# Side-chain changes in a minibinder against a Psychroflexus DUF2141 protein

The target is a DUF2141 domain-containing protein from Psychroflexus.

Target sequence: MRIVLISMIALMTSFSGSAQKFNLKVVIEDIEKSKGIIYMSLHDKADGYPSDEEKAVRTAQIKDFGSQAEFTFENLDQGEYAVSVFQDLNGNTEMDTNFFGFPQEPVGASNMTSLGRPNFSKCKFKLDKNSTISVQYMN

Starting minibinder sequence: SEKRRVIEEYAERIAIANKNGDRKELRRLMRELAEIMEKDGFDDDDVEFLRKSLIKAFIENGLEDKLGYAIKIWRTIVLLMMFLMIMAGRR

In silico complex, binder last:
């Protein structure tokens, strides 16, 4: 029975025909202070979103940007994702405080345009093609 | 509930601190409430309840001409809660 080994090899090659991958471009709009580092986390599940960077499937840092910044995550599986963003203004000076004198690093999350609690079910979007999403800082 | 009672208590103390011009106390109360709400977990109903509680506390303390300022306080507390939540995973 010499045919069994050929069948196992064919099975291995069919698994290597993986599903199509997609690119996700994330654009951060209306950046008021073009300084420091923007930190971005991409999550594919509720566990750890948005707080735990170790649970993110991808992370990114953006330096040298203007009133907009963008980053492209490449070769992502089809699925559901959510993004969280914050800007570390580097050297966090006293001039970066809000009206009440609190330090205020800008923060944002996908699909959030009003104040509230970010969570995966609210912030998620489906990736099933090369896509671009926008994230605005909460204000 | 205990969470809603804490929100109402802080809203009242915030209104009083604002009325007295006690900016140190005002800032302390805002930070404490944000930390409590973030630590205990909050949902969008809690965020709305805080907004209503601040407005009510301002009116009850004769600050109905300052409701725009109550909204600024509300926004600042909520932004601080979101900041604490997002930053917790970056350390």
């Amino acid at each position: 029975m010499r045919i069994v080994l050929i069948s196992m090899i064919a099975l291995m090659t069919s698994f290597s025909g993986s599903a199509q991958k997609f690119n996700l471009k994330v654009v951060i709009e209306d950046i008021e202070k073009s300084k420091g580092i923007i930190y971005m986390s991409l999550h594919d599940k509720a566990d750890g979103y948005p707080s735990d960077e170790e649970k993110a499937v991808r992370t990114a840092q953006i330096k040298d940007f203007g009133s907009q910044a963008e980053f492209t995550f490449e070769n992502l599986d089809q699925g559901e994702y959510a993004v969280s963003v914050f800007q570390d203004l580097n050297g966090n000076t006293e001039m970066d405080t809000n009206f009440f004198g609190f330090p205020q690093e800008p923060v944002g999350a996908s699909n959030m345009t009003s104040l509230g609690r970010p969570n995966f079910s609210k912030c998620k979007f489906k990736l099933d093609k090369n896509s671009t999403i926008s994230v605005q800082y909460m204000n | 509930s205990e969470k809603r009672r804490v929100i109402e208590e802080y809203a009242e103390r915030i209104a009083i601190a604002n009325k007295n011009g006690d900016r140190k106390e005002l800032r302390r109360l805002m930070r404490e409430l944000a930390e409590i709400m973030e630590k205990d977990g909050f949902d969008d109903d809690d965020v709305e309840f805080l907004r209503k509680s601040l407005i009510k506390a301002f009116i009850e303390n004769g600050l109905e001409d300052k409701l725009g300022y109550a909204i600024k306080i509300w926004r600042t507390i909520v932004l601080l809660m979101m900041f604490l939540m997002i930053m917790a995973g970056r350390r």

Every structure described here, like every gain, loss or neutral result, is computed rather than measured.

## Arg75→Leu + Val78→Ser

In the starting design, which serves as the current lead, both helix 4 residues rest on target Leu115, and Arg75 hydrogen-bonds to the backbone of target Asn139. Replacing them is predicted to diminish binding. Ser78 still meets Leu115, but Leu75 hardly reaches either partner, suggesting poorer cover for this hydrophobic target residue.

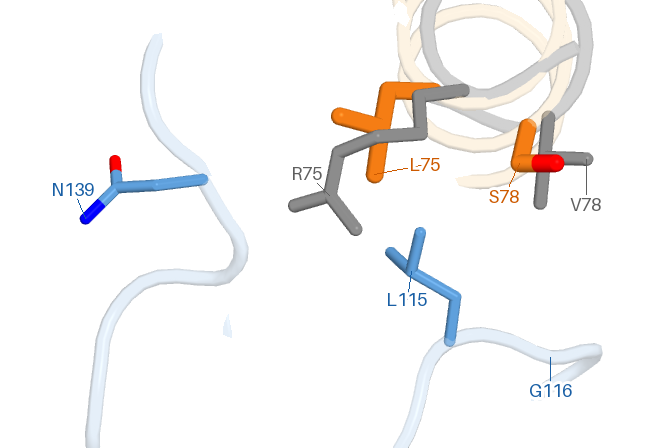
Arg75→Leu + Val78→Ser near target Leu115 and Asn139, with old side chains gray, new ones orange and target residues blue. Throughout, dashed lines are the polar contacts of just the one model drawn; the text counts only contacts that most of the models share.

## Leu26→Phe + Phe83→Trp + Arg90→Lys

Leu26 in helix 2 grazes target Phe100, and Phe83 in helix 4 lies against target Glu105 and Val107. In the binder's tail, Arg90 contacts target Tyr39 and Phe86, hydrogen-bonds to Ser41 and forms a salt bridge with Glu53. Predicted binding is essentially unchanged. Phe26 packs more closely, Trp83 loosens, and Lys90 keeps Phe86 while bonding to the target's Pro50 backbone, so gains may offset losses.

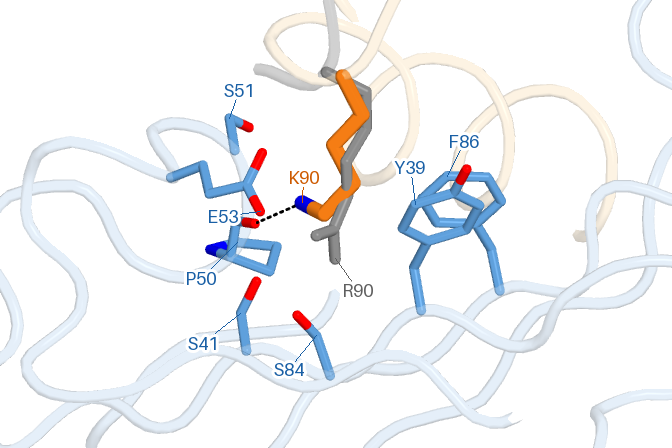
Arg90→Lys near target Pro50, Glu53 and Phe86.

## Arg27→Lys + Arg75→Trp

Arg27 in helix 2 lies on target Phe102, while Arg75 engages target Leu115 and Asn139. This variant is predicted to diminish binding sharply. No reliable complex emerges to explain why, although the bulky tryptophan seems a likelier cause than the charge-preserving lysine.

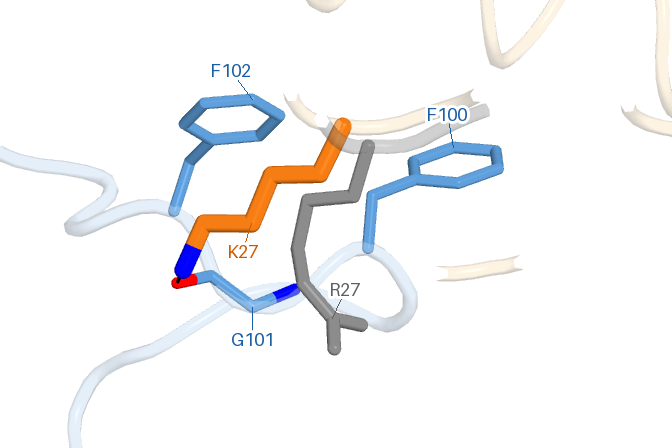
Arg27→Lys beside target Phe100 and Phe102.

## Phe42→Trp + Asp44→Ile

The binder's loop residue Phe42 and helix 3 residue Asp44 both hydrogen-bond with target Arg117, and Asp44 pairs with target Lys122. Together the changes are predicted to diminish binding. Trp42 lies against target Gly116 and Arg117, but Ile44 makes only glancing contacts. Losing the carboxylate that complemented this basic patch probably matters.

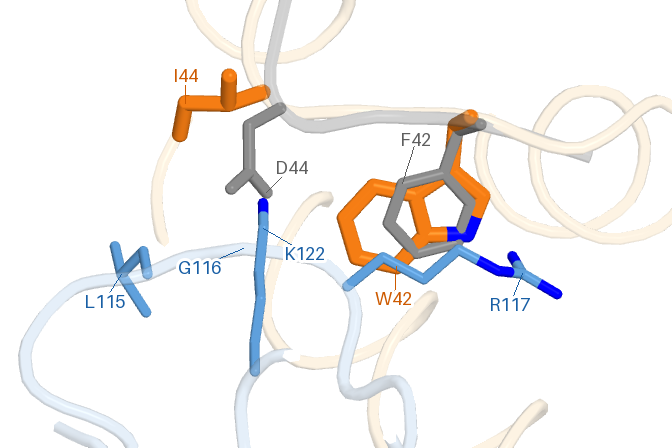
Phe42→Trp + Asp44→Ile near target Arg117 and Lys122.

## Met30→Val + Thr76→Ile

Met30 in helix 2 and Thr76 in helix 4 each touch target Phe100 and Phe102. Modelled binding stays about the same. Both replacements keep only Phe102, which binder Leu80 no longer reaches, so the aromatic patch appears to tolerate modest nonpolar repacking.

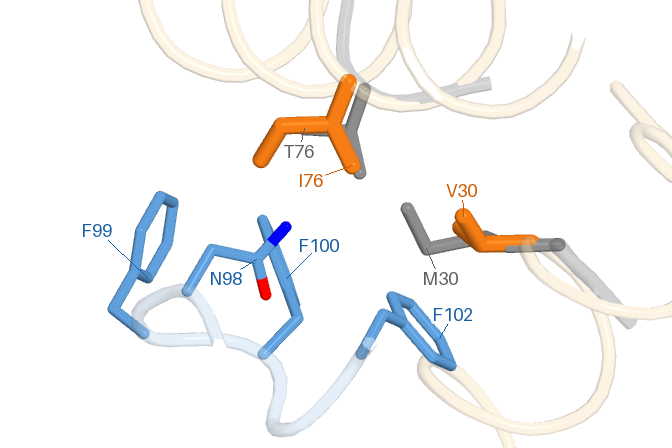
Met30→Val + Thr76→Ile beside target Phe100 and Phe102.

## Asp44→Met + Arg75→Glu + Arg90→Ile

All three original residues make polar links: Asp44 to target Arg117 and Lys122, Arg75 to target Asn139, and Arg90 to target Ser41 and Glu53. The combination is predicted to diminish binding greatly. The binder cannot be placed with confidence, perhaps because two salt bridges disappear alongside a charge reversal.

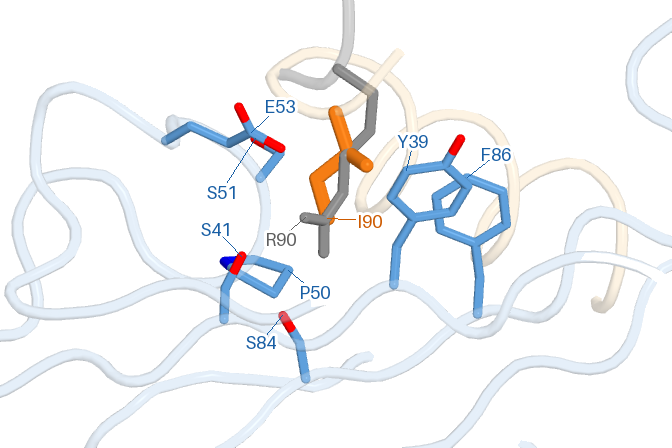
Arg90→Ile near target Ser41, Glu53 and Phe86.

## Met30→Trp + Leu79→Thr

Met30 contacts target Phe100 and Phe102, and Leu79 in helix 4 sits against target Leu115, Met138 and Asn139. These changes are predicted to diminish binding severely, leaving no dependable model of the complex. Crowding at position 30 and lost hydrophobic surface at 79 are both plausible causes.

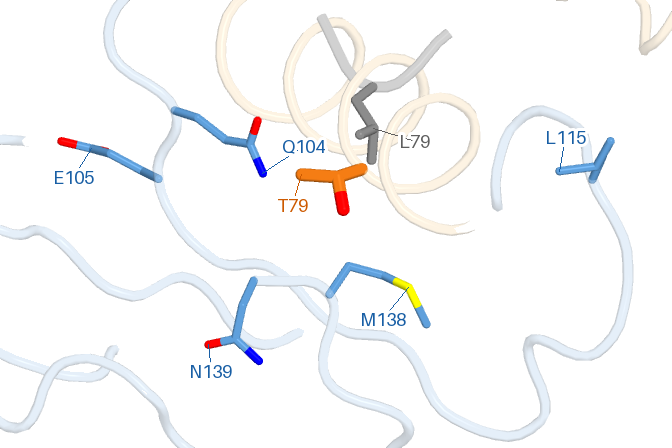
Leu79→Thr among target Leu115, Met138 and Asn139.

## Leu79→Gln + Leu80→Met

Leu79, with the same three partners, now changes alongside its neighbour Leu80, which touches target Phe102. The pair is predicted to diminish binding. Met80 preserves its contact, whereas Gln79 retains only target Asn139. The loss of target Leu115 and Met138 suggests that position 79 needs a nonpolar side chain.

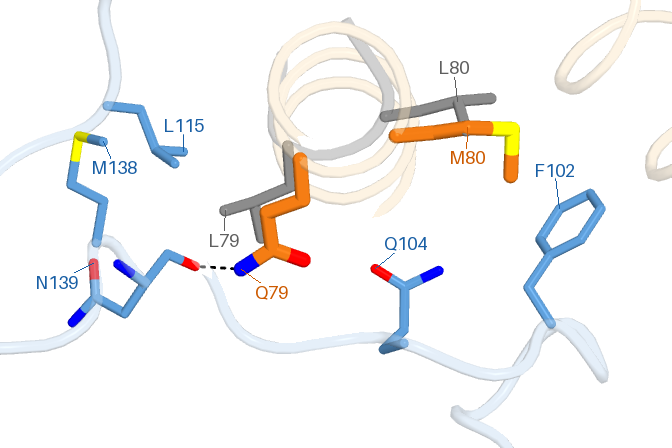
Leu79→Gln + Leu80→Met near target Phe102, Leu115 and Asn139.

## Arg31→Trp + Arg90→Leu

Arg31 in helix 2 leans on target Phe102, and Arg90 bonds to target Ser41 and Glu53. The predicted effect is neutral. Trp31 keeps Phe102, and Leu90 touches target Glu53 and Phe86 without polar bonds. Either the salt bridge is dispensable or new contacts elsewhere with target Arg117 compensate.

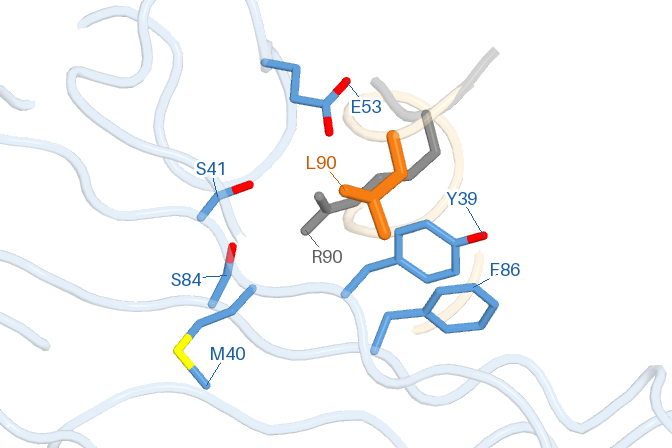
Arg90→Leu beside target Glu53 and Phe86.

## Arg27→Val + Met85→Gly + Arg90→Ile

Met85 in helix 4 nestles against target Pro50, Arg117 and Pro118, while Arg27 meets target Phe102 and Arg90 pairs with target Glu53. Changing all three is predicted to diminish binding. The docking is uncertain, but glycine, which removes a side chain and destabilizes helices, is a reasonable suspect.

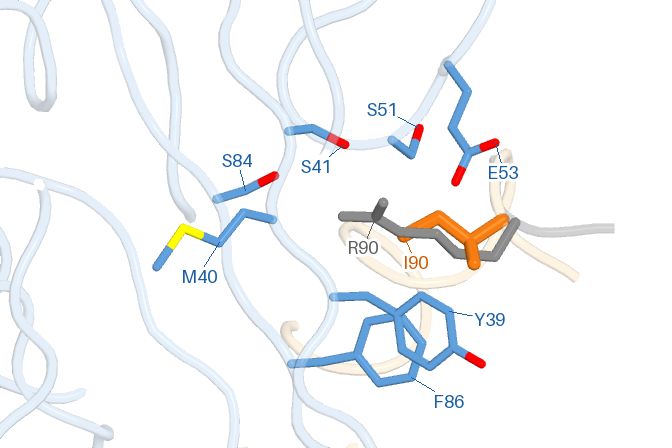
Arg90→Ile near target Tyr39, Glu53 and Phe86.

## Arg23→Leu + Thr76→Lys + Leu80→Pro

Arg23 in helix 2 skims target Phe99 and Phe100; Thr76 and Leu80 both contact target Phe102. The variant is predicted to diminish binding drastically, and no trustworthy arrangement results. Proline may distort helix 4, while lysine would bring a charge into a hydrophobic patch.

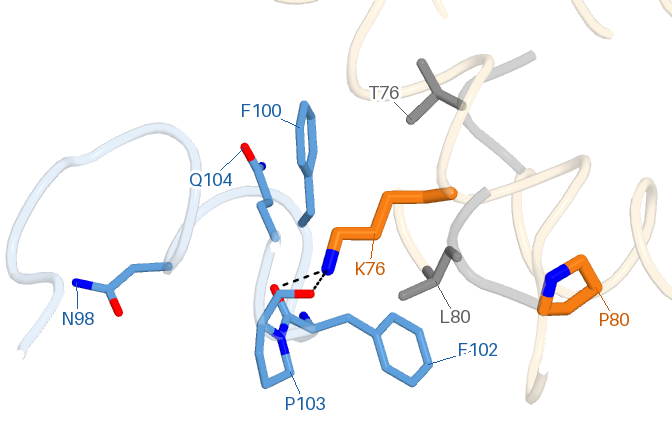
Thr76→Lys + Leu80→Pro beside target Phe100 and Phe102.

## Ile73→Ala + Ile86→Phe

Within helix 4, Ile73 touches target Phe100, and Ile86 touches target Pro50, Phe86 and Val107. Computed binding scarcely moves. Ala73 still reaches Phe100, and the new phenylalanine adds target Ser84, Val85 and Pro118. The contacts do not explain why this broader packing brings no benefit.

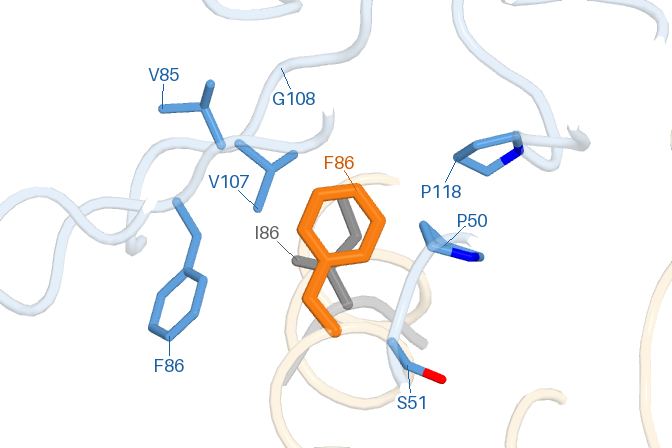
Binder Ile86→Phe among target Pro50, Phe86, Val107 and Pro118.

## Phe42→Glu + Val47→Leu

Phe42 rests on target Arg117, while Val47 in helix 3 only brushes target Gly116. These changes are predicted to boost binding strongly, and the variant becomes the current lead. Leu47 now packs against Gly116. Glu42 has little contact with Arg117, but the backbones of binder Met37 and Glu38 bond to it. Leucine may fill space beside the glycine, and glutamate may suit the nearby positive charge, though their contributions cannot be separated.

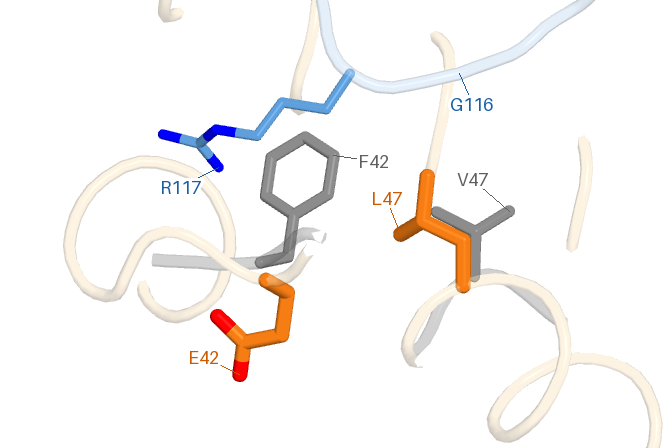
Phe42→Glu + Val47→Leu near target Gly116 and Arg117.

## Tyr69→Met + Phe83→Gln

In helix 4 of the current lead, Tyr69 grazes target Phe100 and Phe83 covers target Glu105 and Val107. Replacing both is predicted to boost binding, and the changes are carried forward. Met69 settles onto Phe100, while Gln83 keeps Val107 and hydrogen-bonds to the target backbone at Pro103 and Glu105. An amide probably suits these backbone groups better than a phenyl ring does.

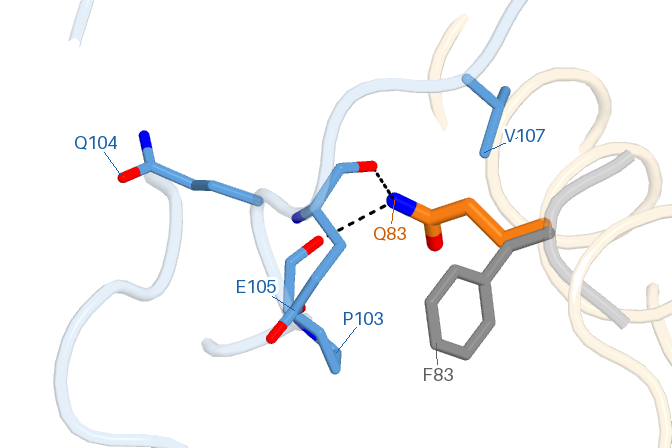
Phe83→Gln beside target Pro103, Glu105 and Val107.

## Arg27→Thr + Met37→Trp + Met81→Asp

Arg27 contacts target Phe102, while target Arg117 meets the backbone of Met37 in helix 2 and packs against Met81 in helix 4. This combination is predicted to diminish binding steeply. All three contacts survive, and Asp81 even adds a salt bridge to Arg117, so they offer little explanation. Stripping water from aspartate might cost more than the bridge repays.

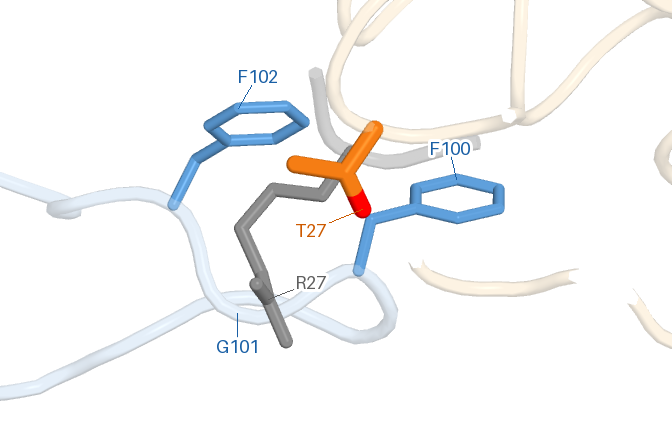
Arg27→Thr near target Phe100 and Phe102.

## Met69→Trp + Gln83→Trp

Tryptophans replace Met69, which lies on target Phe100, and Gln83, which bonds to target Pro103 and Glu105. The exchange is predicted to diminish binding. Trp69 reaches target Phe99 as well as Phe100, but Trp83 merely rests against Pro103 and Glu105. Added bulk apparently cannot substitute for the lost hydrogen bonds.

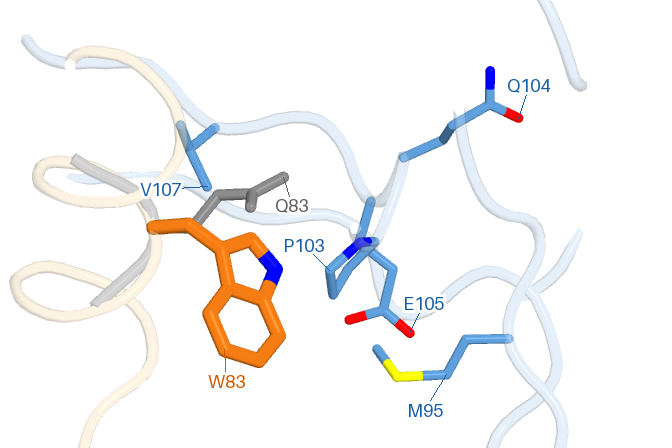
Gln83→Trp beside target Pro103, Glu105 and Val107.

## Glu42→Tyr + Lys72→Met + Arg75→Lys

Glu42 hardly meets target Arg117, Lys72 in helix 4 lies on target Phe100, and Arg75 engages target Leu115 and Asn139. Because it is predicted to boost binding, this variant becomes the current lead. The Tyr42 backbone bonds to Arg117, Met72 keeps Phe100, and Lys75 keeps Leu115 without the Asn139 bond. Uncharged methionine may be a better neighbour for the aromatic ring, although any of the three could contribute.

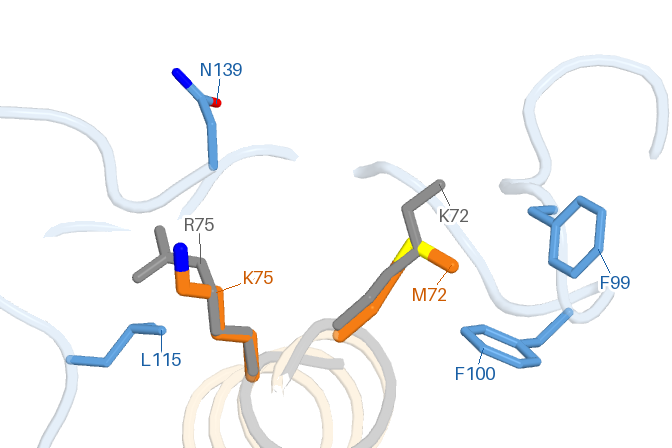
Lys72→Met + Arg75→Lys near target Phe100, Leu115 and Asn139.

## Glu38→Asp + Met82→Thr

The backbone of Glu38 in helix 2 bonds to target Arg117, and Met82 in helix 4 reaches target Met112, Leu115, Gly116 and Met138. Shortening both is predicted to diminish binding. Asp38 keeps its bond. Thr82 gains one to the Gly116 backbone but loses Met112 and Leu115, probably underfilling this hydrophobic site.

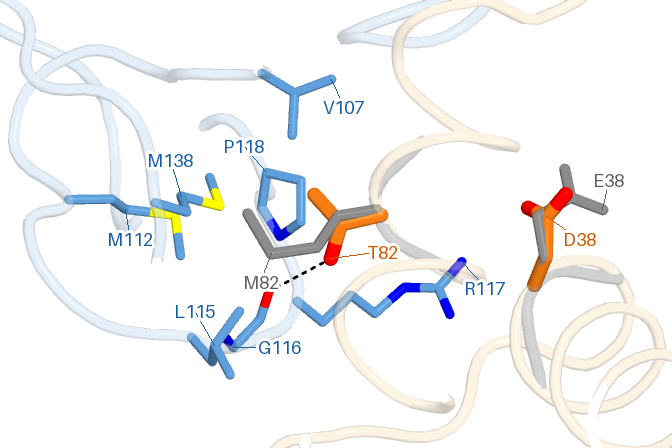
Glu38→Asp + Met82→Thr near target Met112, Arg117 and Met138.

## Arg23→Trp + Met82→Glu

Arg23 hydrogen-bonds to the backbone of target Phe99, while Met82 occupies the same hydrophobic site. Their replacement is predicted to diminish binding greatly. Trp23 finds no stable partner, and Glu82, despite bonding to target Gly116, loses target Met112 and Met138. A carboxylate is likely a poor match for these nonpolar surroundings.

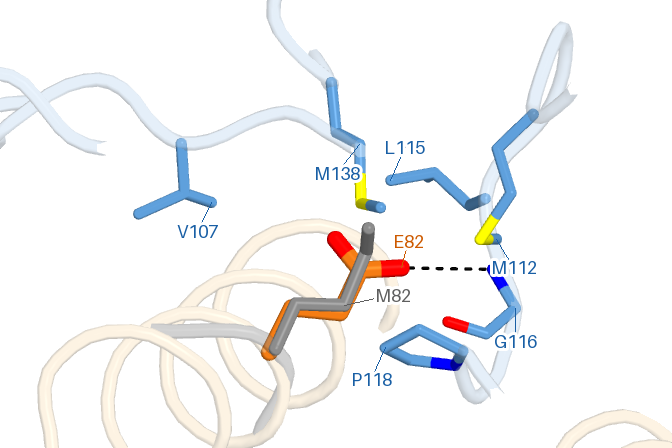
Met82→Glu among target Met112, Leu115 and Met138.

## The resulting design and what the target favors

The best design carries Phe42→Tyr + Val47→Leu + Tyr69→Met + Lys72→Met + Arg75→Lys + Phe83→Gln. Together these changes are predicted to boost binding greatly over the start, with a confidently modelled interface.

Final sequence: SEKRRVIEEYAERIAIANKNGDRKELRRLMRELAEIMEKDGYDDDDLEFLRKSLIKAFIENGLEDKLGMAIMIWKTIVLLMMQLMIMAGRR

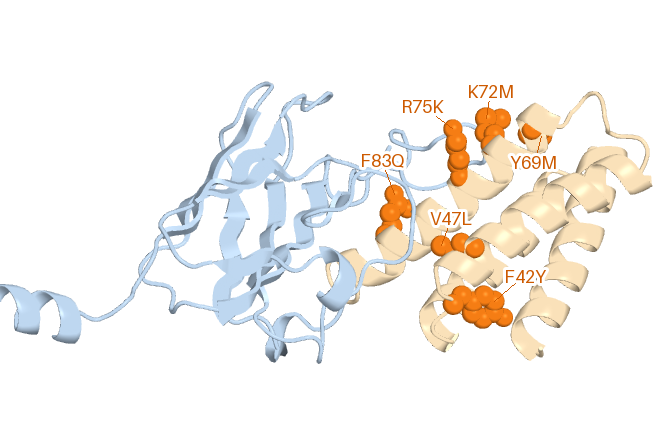
The final complex, with the target pale blue, the binder pale orange and side chains that differ from the start as orange spheres.

The predictions favor largely nonpolar cover for the target's Phe99, Phe100 and Phe102 loop, supplied by binder Met30, Met69, Met72 and their neighbours. Along helix 4, they favor hydrophobic side chains at 78, 79 and 82 around target Leu115, and at 85 and 86 against target Pro50 and Pro118, with lysine or arginine at 75.

Polar groups fare best where they have specific partners: binder Gln83 at the target's Pro103 and Glu105 backbone, and binder Asp44 at target Arg117 and Lys122, with Leu47 nearby on target Gly116. Binder position 90 is more permissive, accepting lysine or leucine in neutral variants.

Although every change is assessed alongside others, the predictions argue against polar replacements at 79 or 82, added charge at 76 or 81, proline or glycine within helix 4, and trading the hydrogen bonds at 44 or 83 for hydrophobic bulk.